# Fitting a minibinder to a strand and loop of FosA

A proline sits just past the end of a strand in the bacterial glutathione transferase FosA, flanked by an arginine and a histidine. An 88-residue minibinder was modelled against this stretch and mutated. All structures were computed, and every change in binding reflects how a structure prediction model rated the variant's interface, with nothing measured.

Target sequence: MLPPVSVQRVLETCLYVDDLDQAEKFYSDLFGFELYGKQKERHVFFHCGEGMLLLFNARETQKANHGFPPHGATGPMHVAFEVDESLIPAWKERLNQKGISIEQEIIRPHGGHSIYFRDPSGNSIELATASLWKAQKKNLQLT

Starting binder: SKAKKRIEKILKKLRKLEKKYPDKMKVEYDPEEGTLEVGLKPPNGATITVGELLGSFSEKEQAELIFKTLKQVKEKLKEILEEEKKQQ

A model of the two together, with the target as the first chain:
Amino acid sequence: MLPPVSVQRVLETCLYVDDLDQAEKFYSDLFGFELYGKQKERHVFFHCGEGMLLLFNARETQKANHGFPPHGATGPMHVAFEVDESLIPAWKERLNQKGISIEQEIIRPHGGHSIYFRDPSGNSIELATASLWKAQKKNLQLT
Amino acid sequence: SKAKKRIEKILKKLRKLEKKYPDKMKVEYDPEEGTLEVGLKPPNGATITVGELLGSFSEKEQAELIFKTLKQVKEKLKEILEEEKKQQ
């Protein structure tokens, strides 16, 4: 009988970007993420809460290199960042002041509030409240 | 069923609001796909959707969620109408 195994959480999320310098500026200016490190032409790594946001140049990561399996993809990707519900109006104002158009805003009666926009590479970025996934039965107050 | 009758009653109210404000809201209900989405259009902003993917919920839960949808739609629609008065 194999012993049980488990994971604790998603440790990191990656996005492929068209221009690393432009993306670094976008994510740093909008979110204030602390830079962990970067490598010209290859990647920019940010701390994000308890995890990591990894920005990659897919052309470089698809090449063989020392000790790292290649990876890469083309086309828009998606990521959601958790935000405090009370700060949603402030996030909408911040996006407006930075000239970032809100593509969609969705309010879920069971709980949850999502705002969608694009990064400079066309990736779909979502700001969402934790109640989207954590509070469904509690918010319905069913017995 | 009692839940189905409640759902129909609430949907009638949503459709009445849609008819009254056709340039500000649109109701999309698909019972086969299990979706209810109400799009609301502010005078100067992106469309706001109030809605649910209902398919994983019981009929009783669906009735409650659809009722909450009506309440949130009324609240948001009131805000949109007040915003329009200030802009005009």

Below, residues numbered above 100 belong to FosA and all others to the binder. Initially, the binder's third strand paired with the target backbone at Glu105 and Ile107. Its second helix lay against the proline, Pro109, and reached Leu140 and Leu142. Each variant was built from and compared with the working design, the best found up to that point.

## The histidine and the strand beside it

The first variant combined Glu52Arg, Phe57Ile and Glu61Gly. Glu52 had rested against FosA's Pro109 and His110, hydrogen bonding to the histidine's side chain and backbone, while Phe57 and Glu61 touched Leu140. The predicted loss was large, and no reliable complex emerged. Arginine cannot accept hydrogen bonds as glutamate does, a possible cause, though the other mutations also removed contacting side chains.

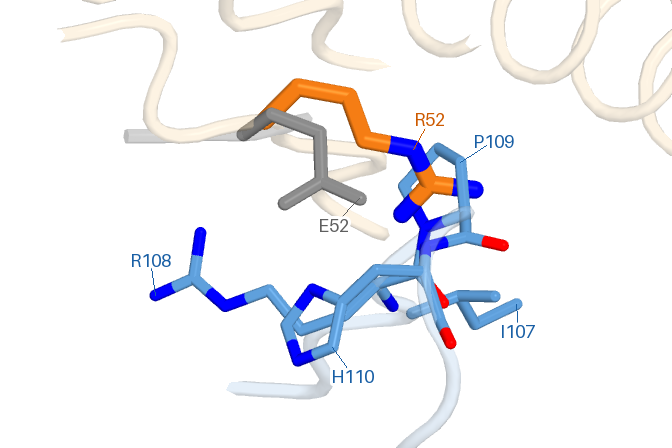
Glu52Arg laid onto the earlier pose near Ile107, Arg108, Pro109 and His110, with the old side chain gray, the new one orange and target residues blue. Each close-up shows one of several predicted models, with close polar atoms joined by dashes; the text counts only contacts that most of the models share.

Next came Gly51Glu, Ser56Gly and Thr69Val. Gly51 had bonded to Ile107 and Arg108 through its backbone, loop residue Ser56 had no lasting contact, and Thr69 grazed Pro109. This variant outperformed the start in silico and became the working design. Glu51 kept the strand pairing, lay against Ile106 and formed a salt bridge with Arg108. Gly56's backbone bonded to Lys137, and Val69 and Val50 both settled against Pro109. Charge pairing and a more hydrophobic surface for the proline probably helped.

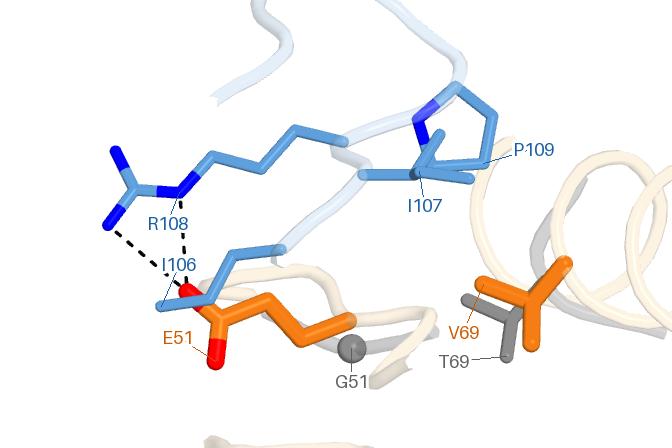
Gly51Glu and Thr69Val beside the target's Ile106, Ile107, Arg108 and Pro109.

Gly55Lys, Lys68Leu and Gln72Glu followed. Gly55 had no steady partner, Lys68 brushed Pro109 and Gln141, and Gln72 touched Ile107 and Pro109. Together they were predicted to strengthen binding, and all were kept. Leu68 packed against Pro109 and His110, Glu72 retained the glutamine's partners, and Lys55 found none. Leucine's fit against the two rings was the likeliest explanation, although it was not tested alone.

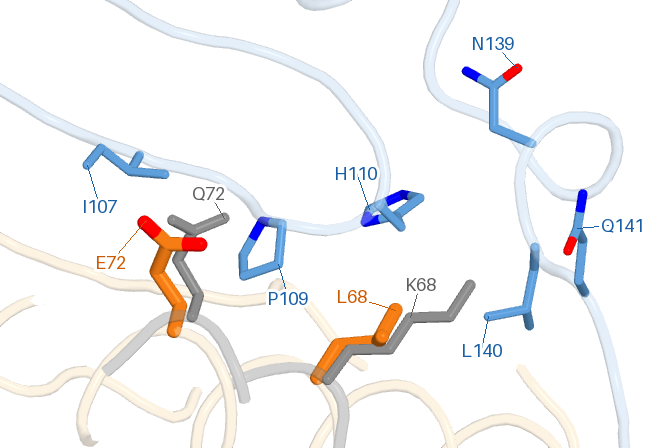
Lys68Leu and Gln72Glu with the target's Ile107, Pro109, His110 and Leu140.

## The paired strand and the helix alongside

Ala46Lys, Glu51Asp and Leu53Tyr all altered the third strand. Ala46 had touched Ile102 and Glu103, Glu51 had lain against Ile106 and Arg108, and Leu53 had met Arg108. Predicted binding fell sharply, and the model could not place the binder with confidence. Aspartate keeps the charge but is shorter and less suited to strands, so it may have served poorly here.

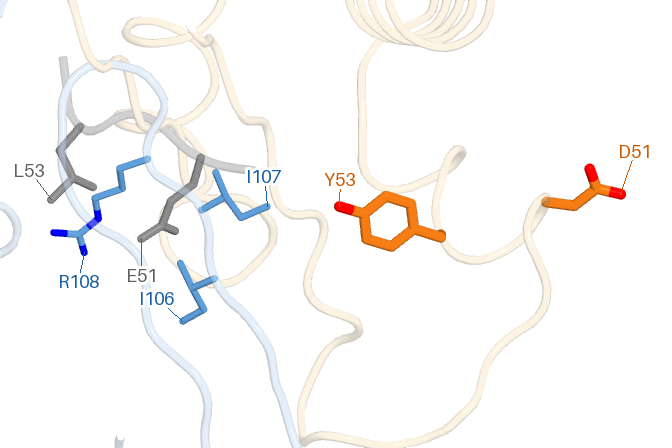
Glu51Asp and Leu53Tyr laid onto the earlier pose near the target's Ile106, Ile107 and Arg108.

Another variant carried Val50Ala, Glu51Ile and Glu64Asp. Val50 had contacted Pro109, Glu51 had spanned Ile106 and Arg108, and Glu64 had reached Leu140 and Leu142. It underperformed in silico and was dropped. Ala50 only skimmed Ile107, Ile51 kept the pairing and Arg108 but lost Ile106, and both Asp64 and Glu61 fell away from Leu140. Thinner packing at several points probably added up.

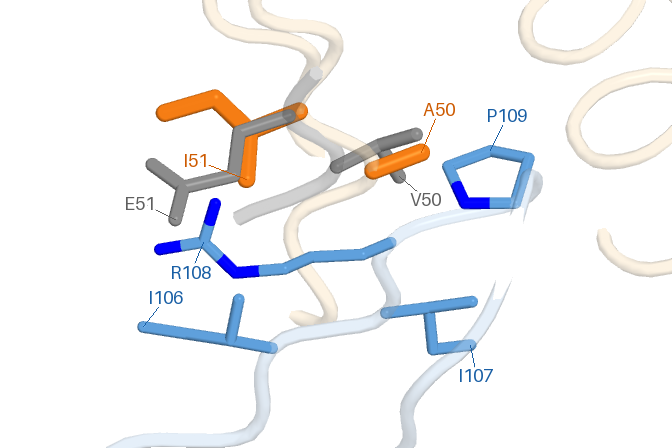
Glu51Ile and Val50Ala facing the target's Ile106, Ile107, Arg108 and Pro109.

Gly56Ala, Leu65Tyr and Lys76Asp replaced the glycine bonded to Lys137, the leucine touching His110 and Leu140, and a lysine at the edge of Ile107. A large predicted loss followed, with no trustworthy pose. Tyrosine may have been too bulky for the leucine's space, or the loop may have needed glycine's backbone freedom.

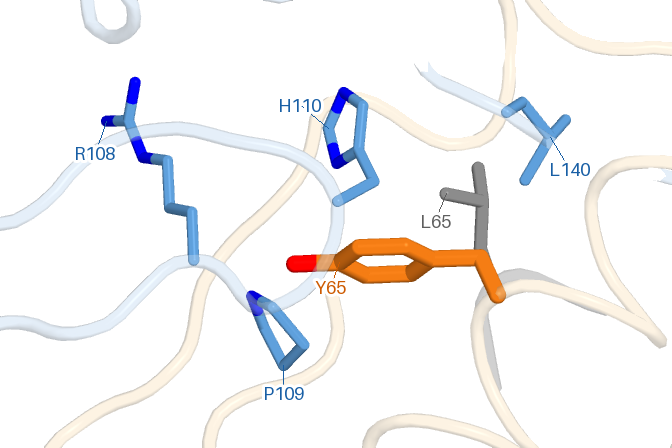
Leu65Tyr laid onto the earlier pose among the target's Arg108, Pro109, His110 and Leu140.

Val50Ala and Glu51Asp were then joined with Leu68Arg. Val50 and Leu68 had both contacted Pro109, and Glu51 had lain beside Arg108. The set was predicted to weaken binding severely and gave no dependable complex. Shrinking one of the proline's hydrophobic partners while putting a charge on another could explain this, as could the shorter acid at 51.

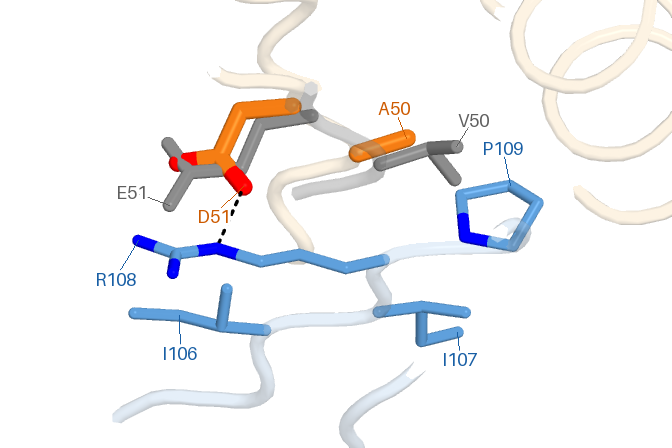
Glu51Asp and Val50Ala near the target's Ile106, Ile107, Arg108 and Pro109.

Val50Ala also appeared with Leu65Met and Glu72Tyr. Val50 and Glu72 had touched Pro109, and Leu65 had bridged His110 and Leu140. The result was a predicted loss. Ala50 and Tyr72 both left the proline, and Met65 held only His110. Even methionine, a conservative replacement, apparently did not reproduce leucine's branched fit.

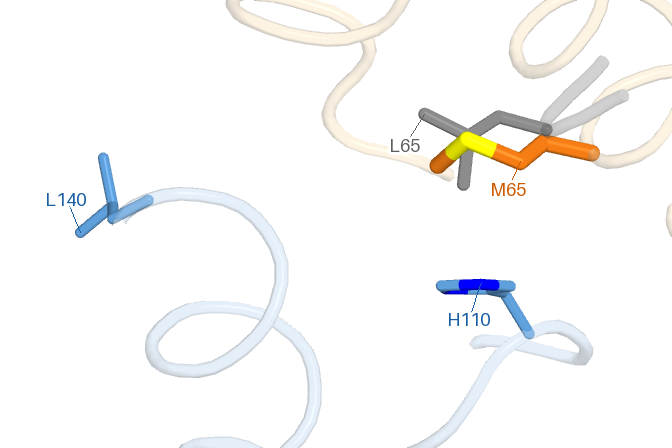
Leu65Met with the target's His110 and Leu140.

Glu51Tyr, Gly56Lys and Val69Ile changed residues that had met Ile106 and Arg108, Lys137, and Pro109, respectively. This variant fell far below the working design in silico. Tyr51 stayed paired and touched Arg108 but not Ile106, Lys56 lost the bond to Lys137, and Leu68 slipped off His110. Ile69 still reached Pro109, so suspicion fell mainly on the missing acid and glycine.

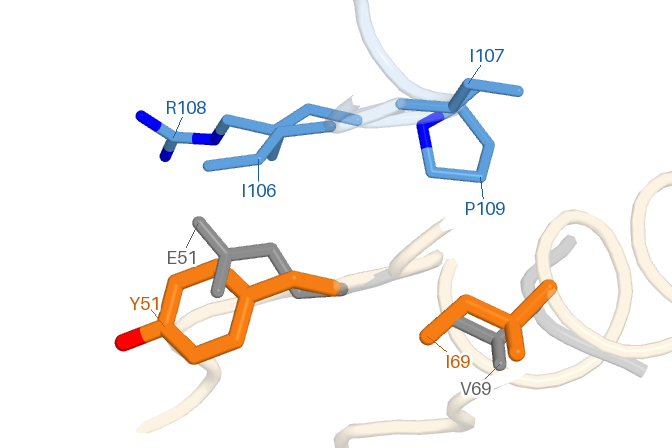
Glu51Tyr and Val69Ile beside the target's Ile106, Ile107, Arg108 and Pro109.

## Around the proline and histidine loop

Thr49Ile, Glu52Gln and Glu72Arg came next. Thr49 had paired with Glu105 and Ile107, Glu52 had bonded to His110, and Glu72 had touched Ile107 and Pro109. Binding was predicted to weaken. Ile49 kept the pairing and added Gln104, but Gln52 retained only the bond to His110's backbone and Arg72 left Pro109. Glu51 and Phe57 also lost packing. Since glutamine nearly matches glutamate in shape, its reduced contacts suggested that the carboxylate mattered.

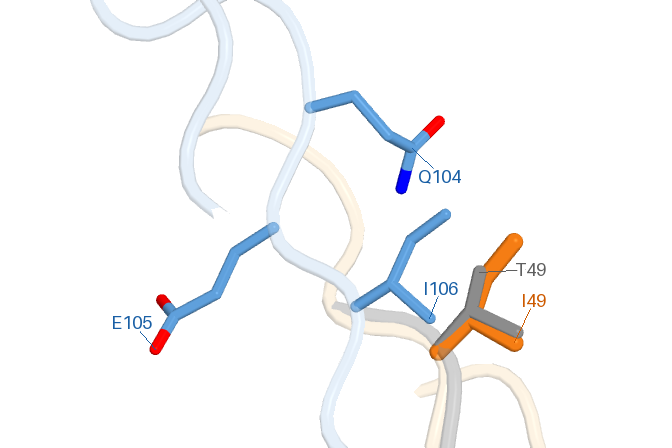
Thr49Ile along the target's Gln104, Glu105 and Ile106.

Glu52Lys, Glu61Arg and Leu68Pro replaced the acid at His110, another acid at Leu140, and the leucine against Pro109 and His110. The predicted loss was severe, leaving no credible pose. Besides reversing two charges, the variant put a proline inside the second helix, which probably distorted it.

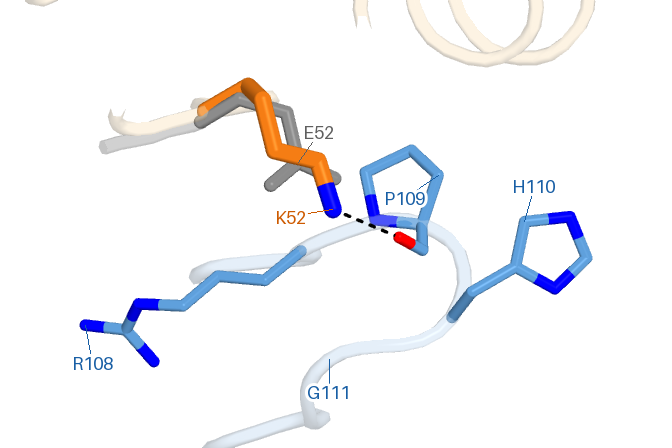
Glu52Lys near the target's Arg108, Pro109, His110 and Gly111.

In Ile48Tyr, Val50Leu and Glu52Pro, the original residues had followed the target from Glu105 and Ile107, past Pro109, to His110. The combination greatly underperformed in silico, and its placement was uncertain. Proline offers neither a backbone NH nor a polar side chain, and the two larger residues may have crowded the paired strands.

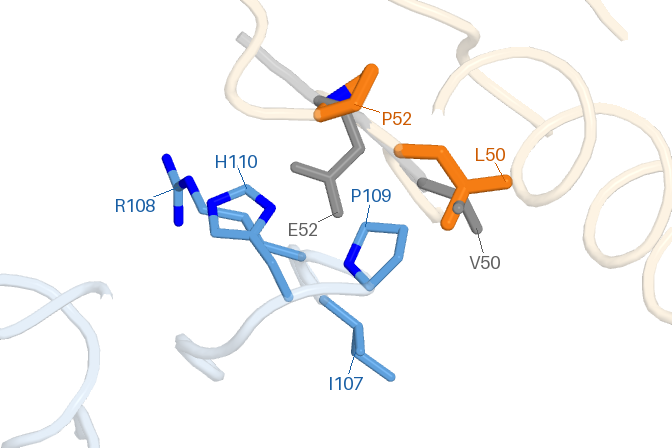
Glu52Pro and Val50Leu opposite the target's Ile107, Arg108, Pro109 and His110.

Thr49Asn, Val50Leu and Leu65Phe altered the threonine paired with Glu105 and Ile107, the valine at Pro109, and the leucine between His110 and Leu140. Predicted binding dropped steeply, with no convincing complex. Losing two beta-branched residues, which favor strands, may have loosened the pairing, and phenylalanine may have fitted poorly at 65.

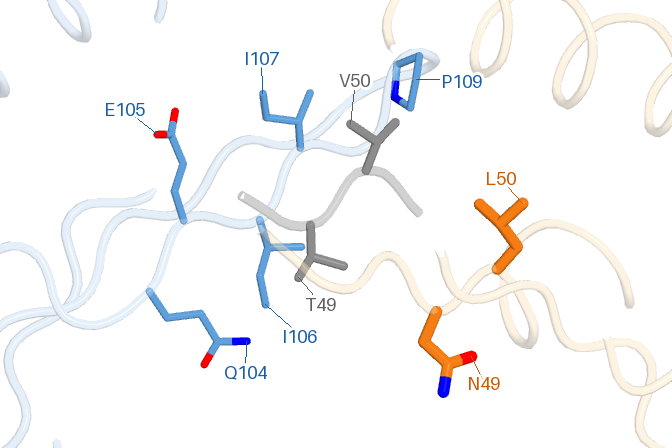
Thr49Asn and Val50Leu laid onto the earlier pose by the target's Gln104, Glu105, Ile107 and Pro109.

Thr47Phe, Glu52Val and Phe57Ala were applied together. Thr47 had lightly touched Gln104 and Glu105, Glu52 had bonded to His110, and Phe57 had covered Lys137 and Leu140. The model predicted weaker binding. Phe47 made a backbone bond to Glu105, but Val52 touched only Pro109, Ala57 scarcely reached Leu140, and Glu72 lost Pro109. The missing histidine bonds and aromatic packing likely outweighed the added pairing.

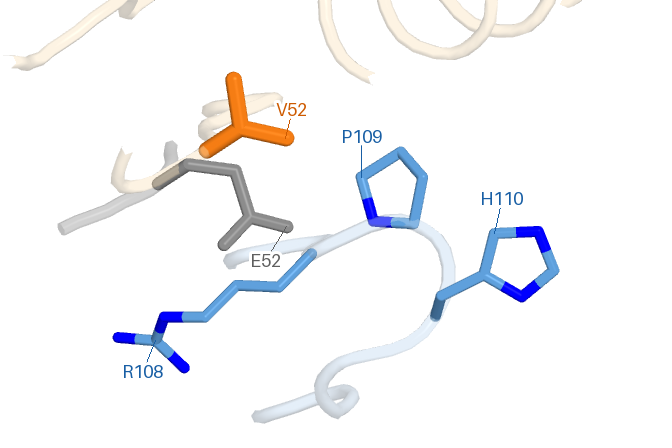
Glu52Val beside the target's Arg108, Pro109 and His110.

## The rim and the scaffold

Pro42Ala, Leu53Tyr and Lys76Gln involved a second-strand proline with no steady target contact, the leucine at Arg108, and the lysine grazing Ile107. They brought a predicted gain and entered the working design. Tyr53 packed against Arg108, Gln76 met Ile107 more fully, and Thr47 paired with Glu103, although Ala46 lost Ile102 and Ile48 lost Ile107. Ala42 made no lasting contact. An aromatic ring suits arginine's flat, charged end, and the extended pairing may also have helped. Tyrosine was evidently tolerated here, which pointed to Ala46Lys or Glu51Asp in its earlier setback.

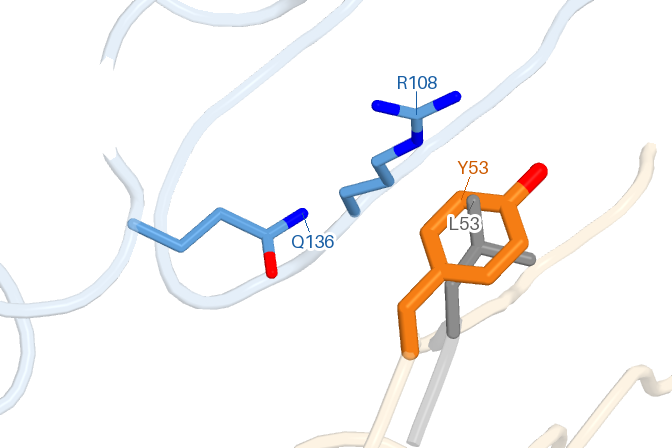
Leu53Tyr with the target's Arg108 and Gln136.

Met25Val, Lys74Glu and Glu75Lys changed first-strand and second-helix residues that had no steady contact with FosA. Predicted binding was essentially unchanged, and the mutations were not kept. The new residues also stayed clear of the target, which probably explained the indifference, though Phe57 lost Lys137.

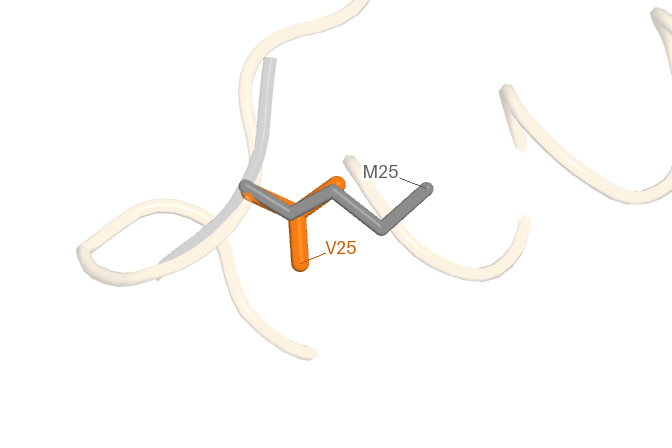
Met25Val, with no target residue close enough to be drawn.

## Between the histidine and the leucine patch

Glu52Pro, Phe57Leu and Glu61Ile replaced the acid that now touched Arg108, Pro109 and His110, along with two partners of Leu140. They were predicted to weaken binding greatly. Pro52 held no steady contact, Leu57 only brushed Leu140, and Ile61 shifted to Leu142. New contacts from Thr49 to Ile106 and Tyr53 to Gln136 apparently could not compensate.

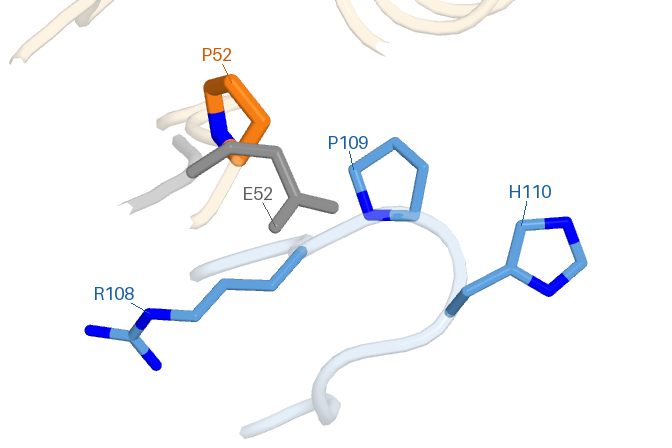
Glu52Pro near the target's Arg108, Pro109 and His110.

Glu52Arg, Phe57Leu and Leu65Val changed two partners of His110 and the ring lying on Lys137 and Leu140. This variant underperformed in silico. Arg52 touched Arg108 and bonded to Pro109's backbone, Leu57 moved to Gln136, and Val65 kept only Leu140. Tyr53 gained a backbone bond to Gln136, but losing both contacts with the histidine probably counted for more.

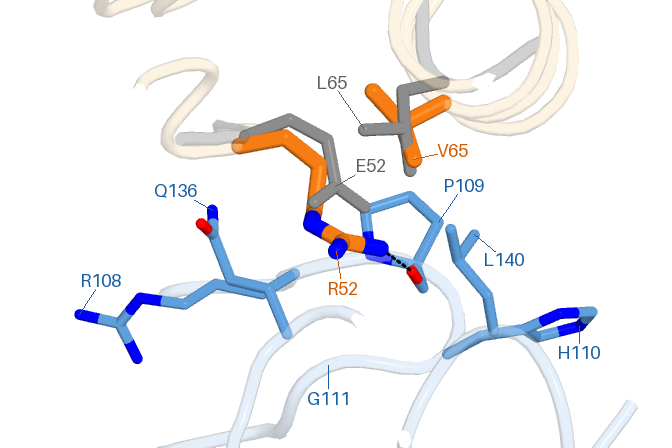
Glu52Arg and Leu65Val among the target's Arg108, Pro109, His110, Gln136 and Leu140.

## What the site asks of a binder

The best design carried Pro42Ala, Gly51Glu, Leu53Tyr, Gly55Lys, Ser56Gly, Lys68Leu, Thr69Val, Gln72Glu and Lys76Gln. It far outperformed the start in silico, with a confidently predicted interface.

Final binder: SKAKKRIEKILKKLRKLEKKYPDKMKVEYDPEEGTLEVGLKAPNGATITVEEYLKGFSEKEQAELIFLVLKEVKEQLKEILEEEKKQQ

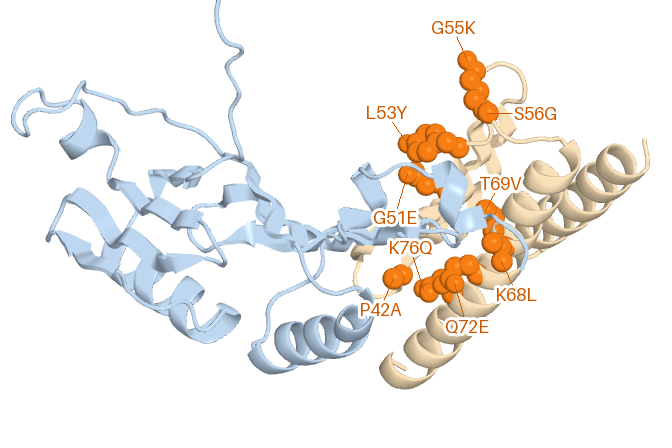
The final complex, with FosA pale blue, the binder pale orange and side chains that differ from the start as orange spheres.

Because mutations always came in threes, preferences at single positions were inferences. The predictions favored a binder strand paired with FosA's Glu103, Glu105 and Ile107 through positions 47, 49 and 51. They favored glutamate at 51, which formed a salt bridge with Arg108 in the final model, and tyrosine at 53 against the same arginine. Glutamate at 52 supplied the hydrogen bonds to His110, and every variant that replaced it lost predicted binding.

FosA's Pro109 was best served by the aliphatic Val50, Leu68 and Val69, with Glu72 alongside and Gln76 on neighboring Ile107. Leu65 bridged His110 and Leu140, Phe57 covered Lys137 and Leu140, and Glu61 and Glu64 reached Leu140 and Leu142. Glycine was preferred at 56, although its bond to Lys137 did not persist in the final model.

The predictions disfavored variants that shortened or removed the acid at 51, resized Val50 or Leu65, shrank Phe57, put arginine at 68 or 72, or introduced proline at 52 or 68.